Substitutions in a minibinder against a GNAT family N-acetyltransferase

The binder covers a mixed polar and nonpolar surface of a GNAT family N-acetyltransferase from Alteromonadales, formed by the N-terminal strand and loop, other strands and parts of two helices. It is 88 residues long and meets this surface with an N-terminal loop and two helices.

Target: MQTYKEAAIEESDLLTSLVRRAKAHWGYPQEWMEEWKEELTISPSYIASNIVVVLESDKKIVGFFGLELKDGFAYLGHLWIEPSHIGTGLGKLLFAKVCKEALNRGYSTMELVADPNAEGFYRRYGATKIDEVHGSILGTPRVLPRLRLNLKSTNKSLNNDAEKRAF

Starting binder: MVEIKPPSSDNGELTPEDVLELLKNEKEIFISYVEQIKRMAEKNPNLSESDVIELLSLAYLRYIKYTEQDKKLLEQAIKNEKKSKKSR

Modelled complex:
Amino acid sequence: MQTYKEAAIEESDLLTSLVRRAKAHWGYPQEWMEEWKEELTISPSYIASNIVVVLESDKKIVGFFGLELKDGFAYLGHLWIEPSHIGTGLGKLLFAKVCKEALNRGYSTMELVADPNAEGFYRRYGATKIDEVHGSILGTPRVLPRLRLNLKSTNKSLNNDAEKRAF
Amino acid sequence: MVEIKPPSSDNGELTPEDVLELLKNEKEIFISYVEQIKRMAEKNPNLSESDVIELLSLAYLRYIKYTEQDKKLLEQAIKNEKKSKKSR
């Protein structure tokens, strides 16, 4: 049974562990994972000040999102699925939920900075690259895409894809 | 733990009743966060008084921000409902 719940502030460490497991799933070097430790932390302050929603399946957290409401657009700060549930469609369900959440709060657009390994997922549902974020990790250059979604058209695309699978 | 109730409508237009439920949910979330912060302070002696005040301030600012957004949504939902009645 799948349910959505507002994240408890006390779940900070549990969500942090999920993020780190999910990031490691892409196969990054261990020294990169160590360098990203703080960046891959979901703090109590983050939960208290943003919309953090967990997806539970059989009373276990299997994913969550962090949605940050800005002036003029929603920002998807986090979208994570437990690695054992990747490929089961839960990522799409969680993404549809966050898009609907932003729509219900009056936003027409959402932006995010994607891991390159996840860019294809967002582009499938209408995300377009609007900028690049340039950085480095332990001396290695790293470029991340900044993506923008039209929430109404993305929500429509997500609904159509679900209906096809149901038939 | 505060469960998020979905809107009663199919993500199209929120009714005034849907938005009133959002307002209730924000109050429940805030109360829950205050209780959680209290428990964290009791369990973690390294959590300073200024850390607790900061978390409470963030929870309160979230409550104010989203309540103001929900009030704007309520105004729009009422306006949309009146339009439907006039178009008859």

Every structure and outcome here is computed, with no laboratory measurement. All substitutions are in the binder, and each mutant is built on and compared with the working design, the best so far.

After I4→L/A59→I, predicted affinity falls far below that of the starting design. Binder I4, in the loop, packs against target K5, E6 and V53, while A59 in helix 2 only grazes target A48. The mutant has no reliable pose. Isoleucine may crowd position 59, but the two effects cannot be separated.

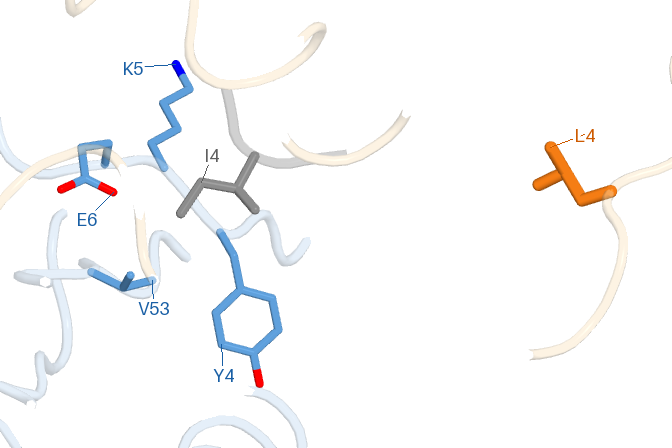
I4→L overlaid on the earlier pose near target Y4, K5, E6 and V53, with the old side chain gray, the new one orange and target residues blue. The close-ups each come from a single predicted structure, whose polar contacts are dashed; only those that persist from model to model count as bonds in the text.

Predicted affinity following Q36→W/L58→I is much lower. Q36 in helix 1 lies against target A8 and E10 and hydrogen bonds to the I9 backbone; L58 in helix 2 rests on target S45 and S49. No convincing complex forms, possibly because tryptophan cannot reproduce the glutamine's fit.

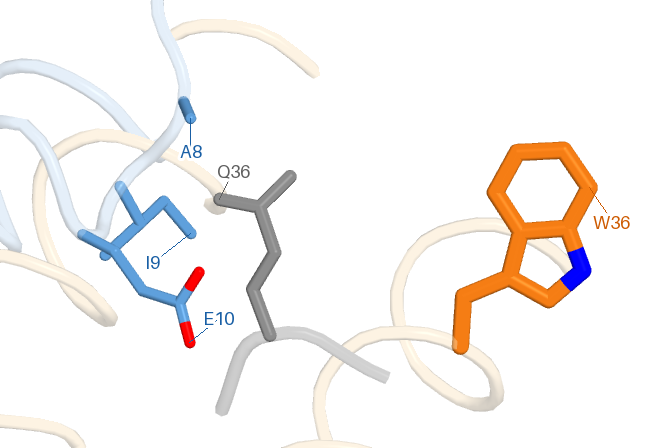
Q36→W overlaid on the earlier pose near target A8, I9 and E10.

Introduced into helix 2, Y66→H improves modelled binding and enters the working design. Histidine packs on target I51 and L69, as tyrosine does. The pose shifts: binder L22 reaches target R105 and binder R62 reaches target S49, while the N-terminal loop loses contacts. The smaller ring may let the helices settle differently.

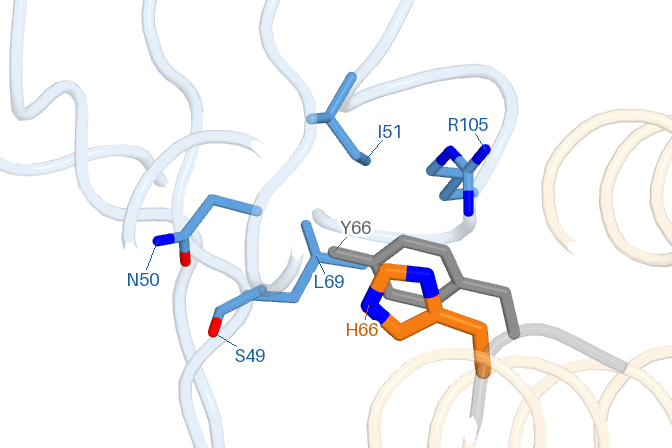
Y66→H with target I51, L69 and R105.

Carrying Y33→R/R62→E, the binder is severely impaired in predicted binding. Y33 in helix 1 packs on target I9, I47 and A48 and hydrogen bonds to the A7 backbone. R62 in helix 2 contacts target S49, I51 and the N50 backbone. Although glutamate would remove a like-charge pairing with target R105, no dependable pose emerges. Losing either the ring or the arginine could be responsible.

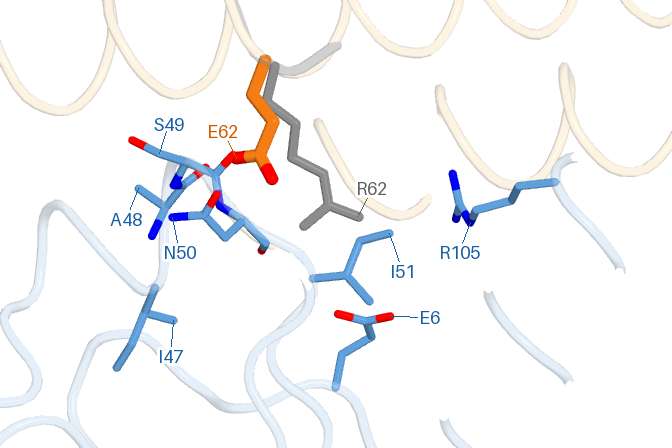
R62→E overlaid on the earlier pose near target E6, S49, N50 and R105.

After P7→H/Q36→W, the binder shows a large loss in computed affinity and no trustworthy pose. P7, in the loop, has no lasting target contact, so suspicion falls on the recurring tryptophan and the loss of the Q36 hydrogen bond to target I9.

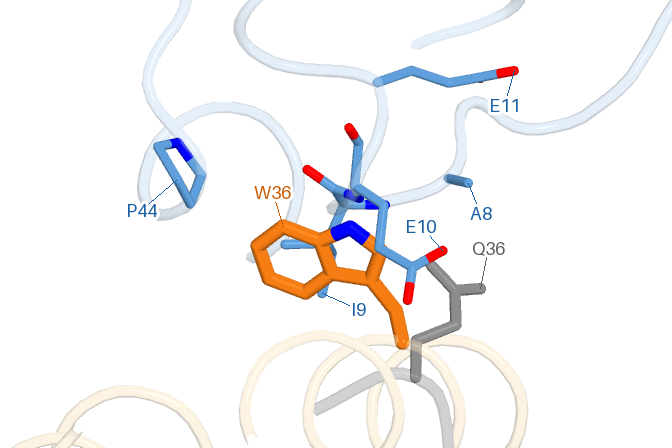
Q36→W overlaid on the earlier pose near target A8, I9, E10 and E11.

Modelled affinity following L14→Y is lower. Both side chains at this loop position pack on target N104, but the pose moves. The binder's N-terminus gains contacts with the target's first strand, while binder L22 leaves target R105 and H66 leaves target L69. The larger ring may displace the helices.

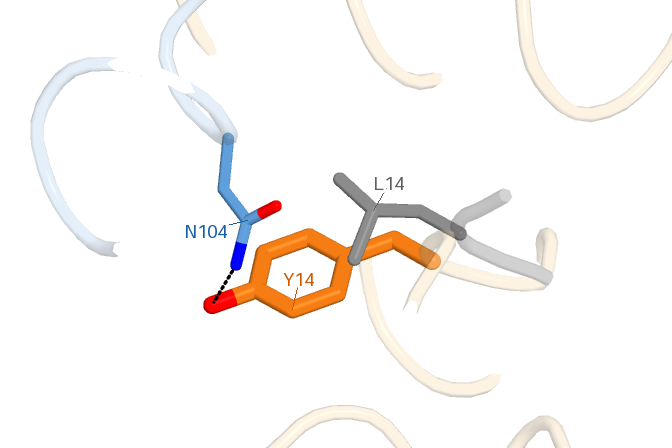
L14→Y at target N104, with the old binder overlaid on the new pose.

When introduced, I29→A/Y33→H improves predicted binding, and both helix 1 substitutions are kept. Alanine largely gives up the isoleucine's packing on target E6. Histidine retains target I9 and A48 but loses I47 and the hydrogen bond to A7. The pose shifts, and the reduced contacts do not explain the gain.

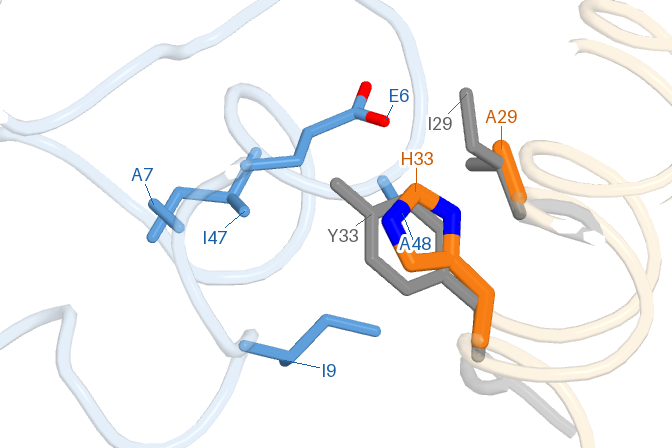
I29→A and Y33→H with target E6, A7, I9, I47 and A48.

Carrying L22→D/H66→D, the binder is greatly impaired in modelled binding and has no well-defined pose. L22 in helix 1 packs on target R105, and H66 on target I51 and L69. A carboxylate probably suits that nonpolar pair poorly, though either aspartate may contribute.

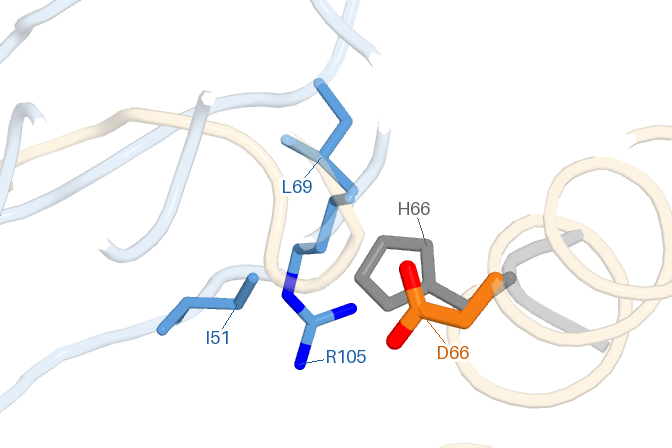
H66→D overlaid on the earlier pose near target I51, L69 and R105.

After L22→I, the binder loses predicted affinity relative to the working design. The side chain moves from target R105 to N104, and binder H33 and L73 lose target A48 and G106, respectively. Branching next to the backbone may alter how helix 1 sits.

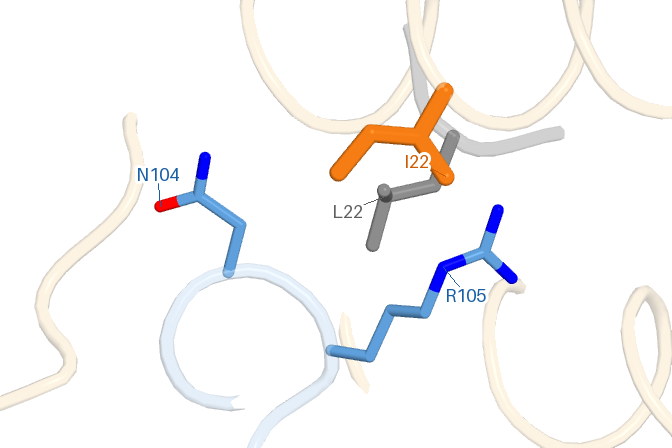
L22→I with target N104 and R105.

Computed affinity following Q36→Y is far lower, and no credible pose remains. This single substitution isolates position 36. Together with the tryptophan mutants, it suggests that a large ring cannot replace the slender amide that lies against target A8 and bonds to the I9 backbone.

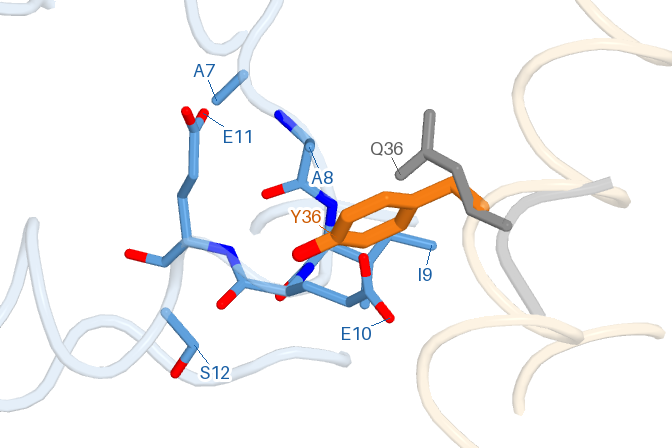
Q36→Y overlaid on the earlier pose near target A8, I9 and E10.

Introduced into helix 2, R62→N/Q69→E sharply impairs predicted binding. R62 now forms a salt bridge with target E6 alongside its S49 and N50 contacts, and binder Q69 hydrogen bonds to target Y107. The mutant cannot be placed reliably. Asparagine lacks arginine's reach and charge, a plausible cause, although the glutamate may share responsibility.

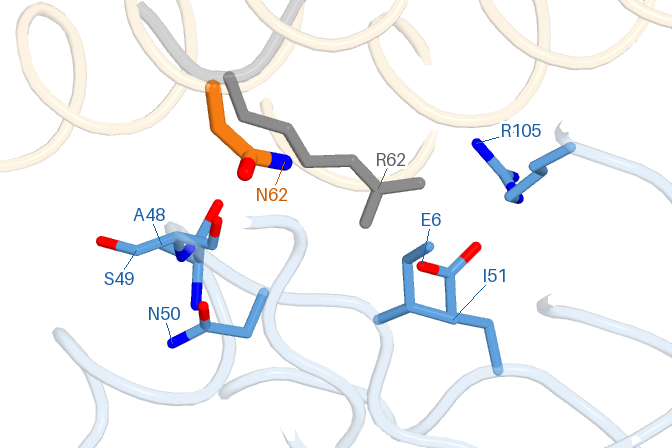
R62→N overlaid on the earlier pose near target E6, S49, N50 and R105.

Carrying G12→W/H33→Y, the binder is impaired in modelled binding. In the loop, tryptophan packs on target K152, which glycine only brushes. Tyrosine regains target I47 and the A7 hydrogen bond and touches E6, but loses A48. Other contacts also appear, so the contacts leave the decline unexplained.

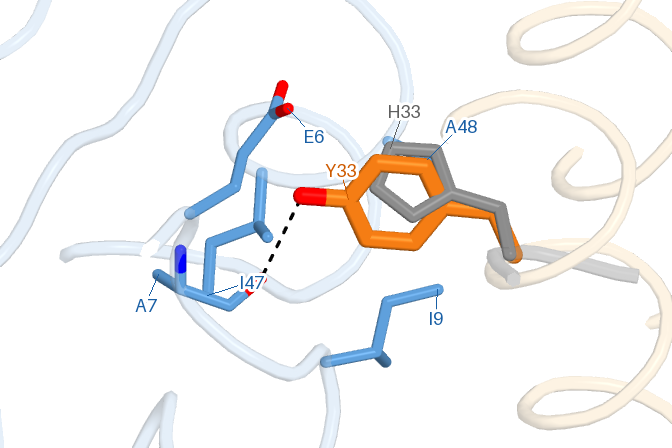
H33→Y with target E6, A7, I9, I47 and A48.

After M1→Q/P7→Y/Q69→I, the binder shows a gain in predicted affinity, and all three join the working design. Neither M1 nor P7 holds a stable contact. Q1 packs on target K5 and hydrogen bonds to E11 and the E6 backbone, while Y7 hydrogen bonds to target E101 and packs on N104. Binder I69 trades the bond to target Y107 for packing on target L69. Binder V2 and I4 pair with the backbone of the target's first strand, although binder L22 leaves target R105. A better anchored loop may underlie the gain, but no substitution is isolated.

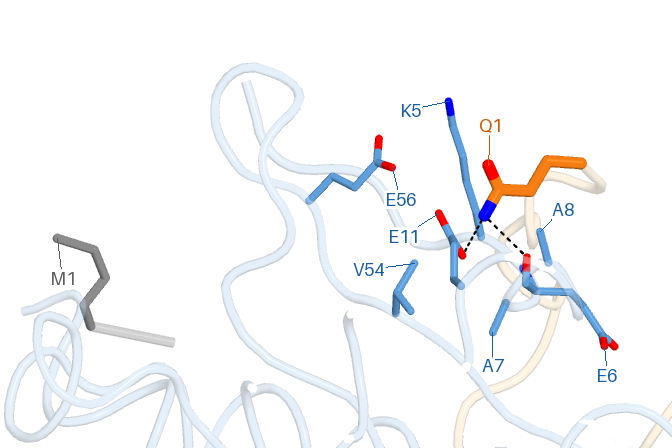
M1→Q near target K5, E6 and E11, with the old binder overlaid on the new pose.

Predicted affinity following E3→I/I4→V/S8→A is essentially unchanged, so the working design stands. In the loop, I3 and A8 only skim target Y4 and N104, respectively. V4 loses the isoleucine's backbone bond to target Y4 and its packing on E6 and V53, suggesting that these are dispensable in this context.

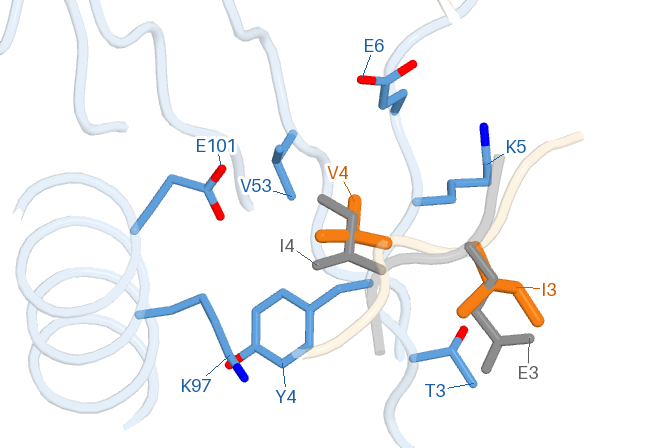
I4→V and E3→I with target Y4, K5, E6 and V53.

When introduced into the loop, P6→D/S8→A/N11→D has little effect on modelled binding and is not retained. D6 forms a salt bridge with target K97, where proline has no steady partner, and binder A8 and D11 sit only at the target's edge. Binder Y7 loses its hydrogen bond to target E101, and binder R39 its salt bridge to target E10, which may offset the new pairing.

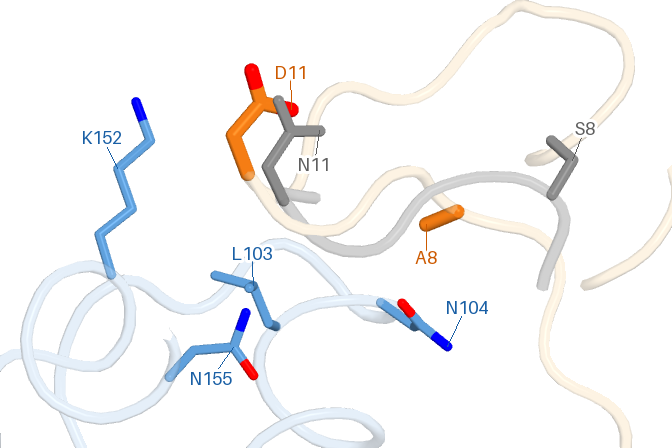
N11→D and S8→A with target L103, N104, K152 and N155.

The best design overall carries M1→Q/P7→Y/I29→A/Y33→H/Y66→H/Q69→I. Its interface is modelled with confidence, and its predicted binding is far better than that of the starting design.

Final binder: QVEIKPYSSDNGELTPEDVLELLKNEKEAFISHVEQIKRMAEKNPNLSESDVIELLSLAYLRYIKHTEIDKKLLEQAIKNEKKSKKSR

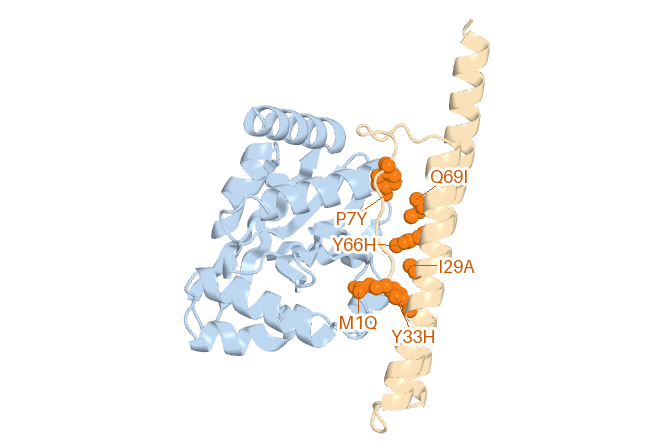
The final complex, with the target pale blue, the binder pale orange and side chains that differ from the start as orange spheres.

The predictions favor a binder that covers target I9 with H33, I37 and M40 and offers the I9 backbone a glutamine at position 36. On helix 2, they favor histidine over tyrosine at 66, against target I51 and L69. Arginine at 62 also appears important, although it is never changed alone. Leucine is preferred to tyrosine at 14 and to isoleucine at 22.

Around this core, the best model pairs binder R39 and K43 with target E10, binder E26 with target R105 and binder D10 with target K100, none of which is tested directly. Hydrogen-bonding side chains at 1 and 7 with isoleucine at 69 are favored as a group, as are the smaller residues at 29 and 33. The predictions argue most clearly against large aromatics at 36 and, less directly, against acidic residues at 62 or 66.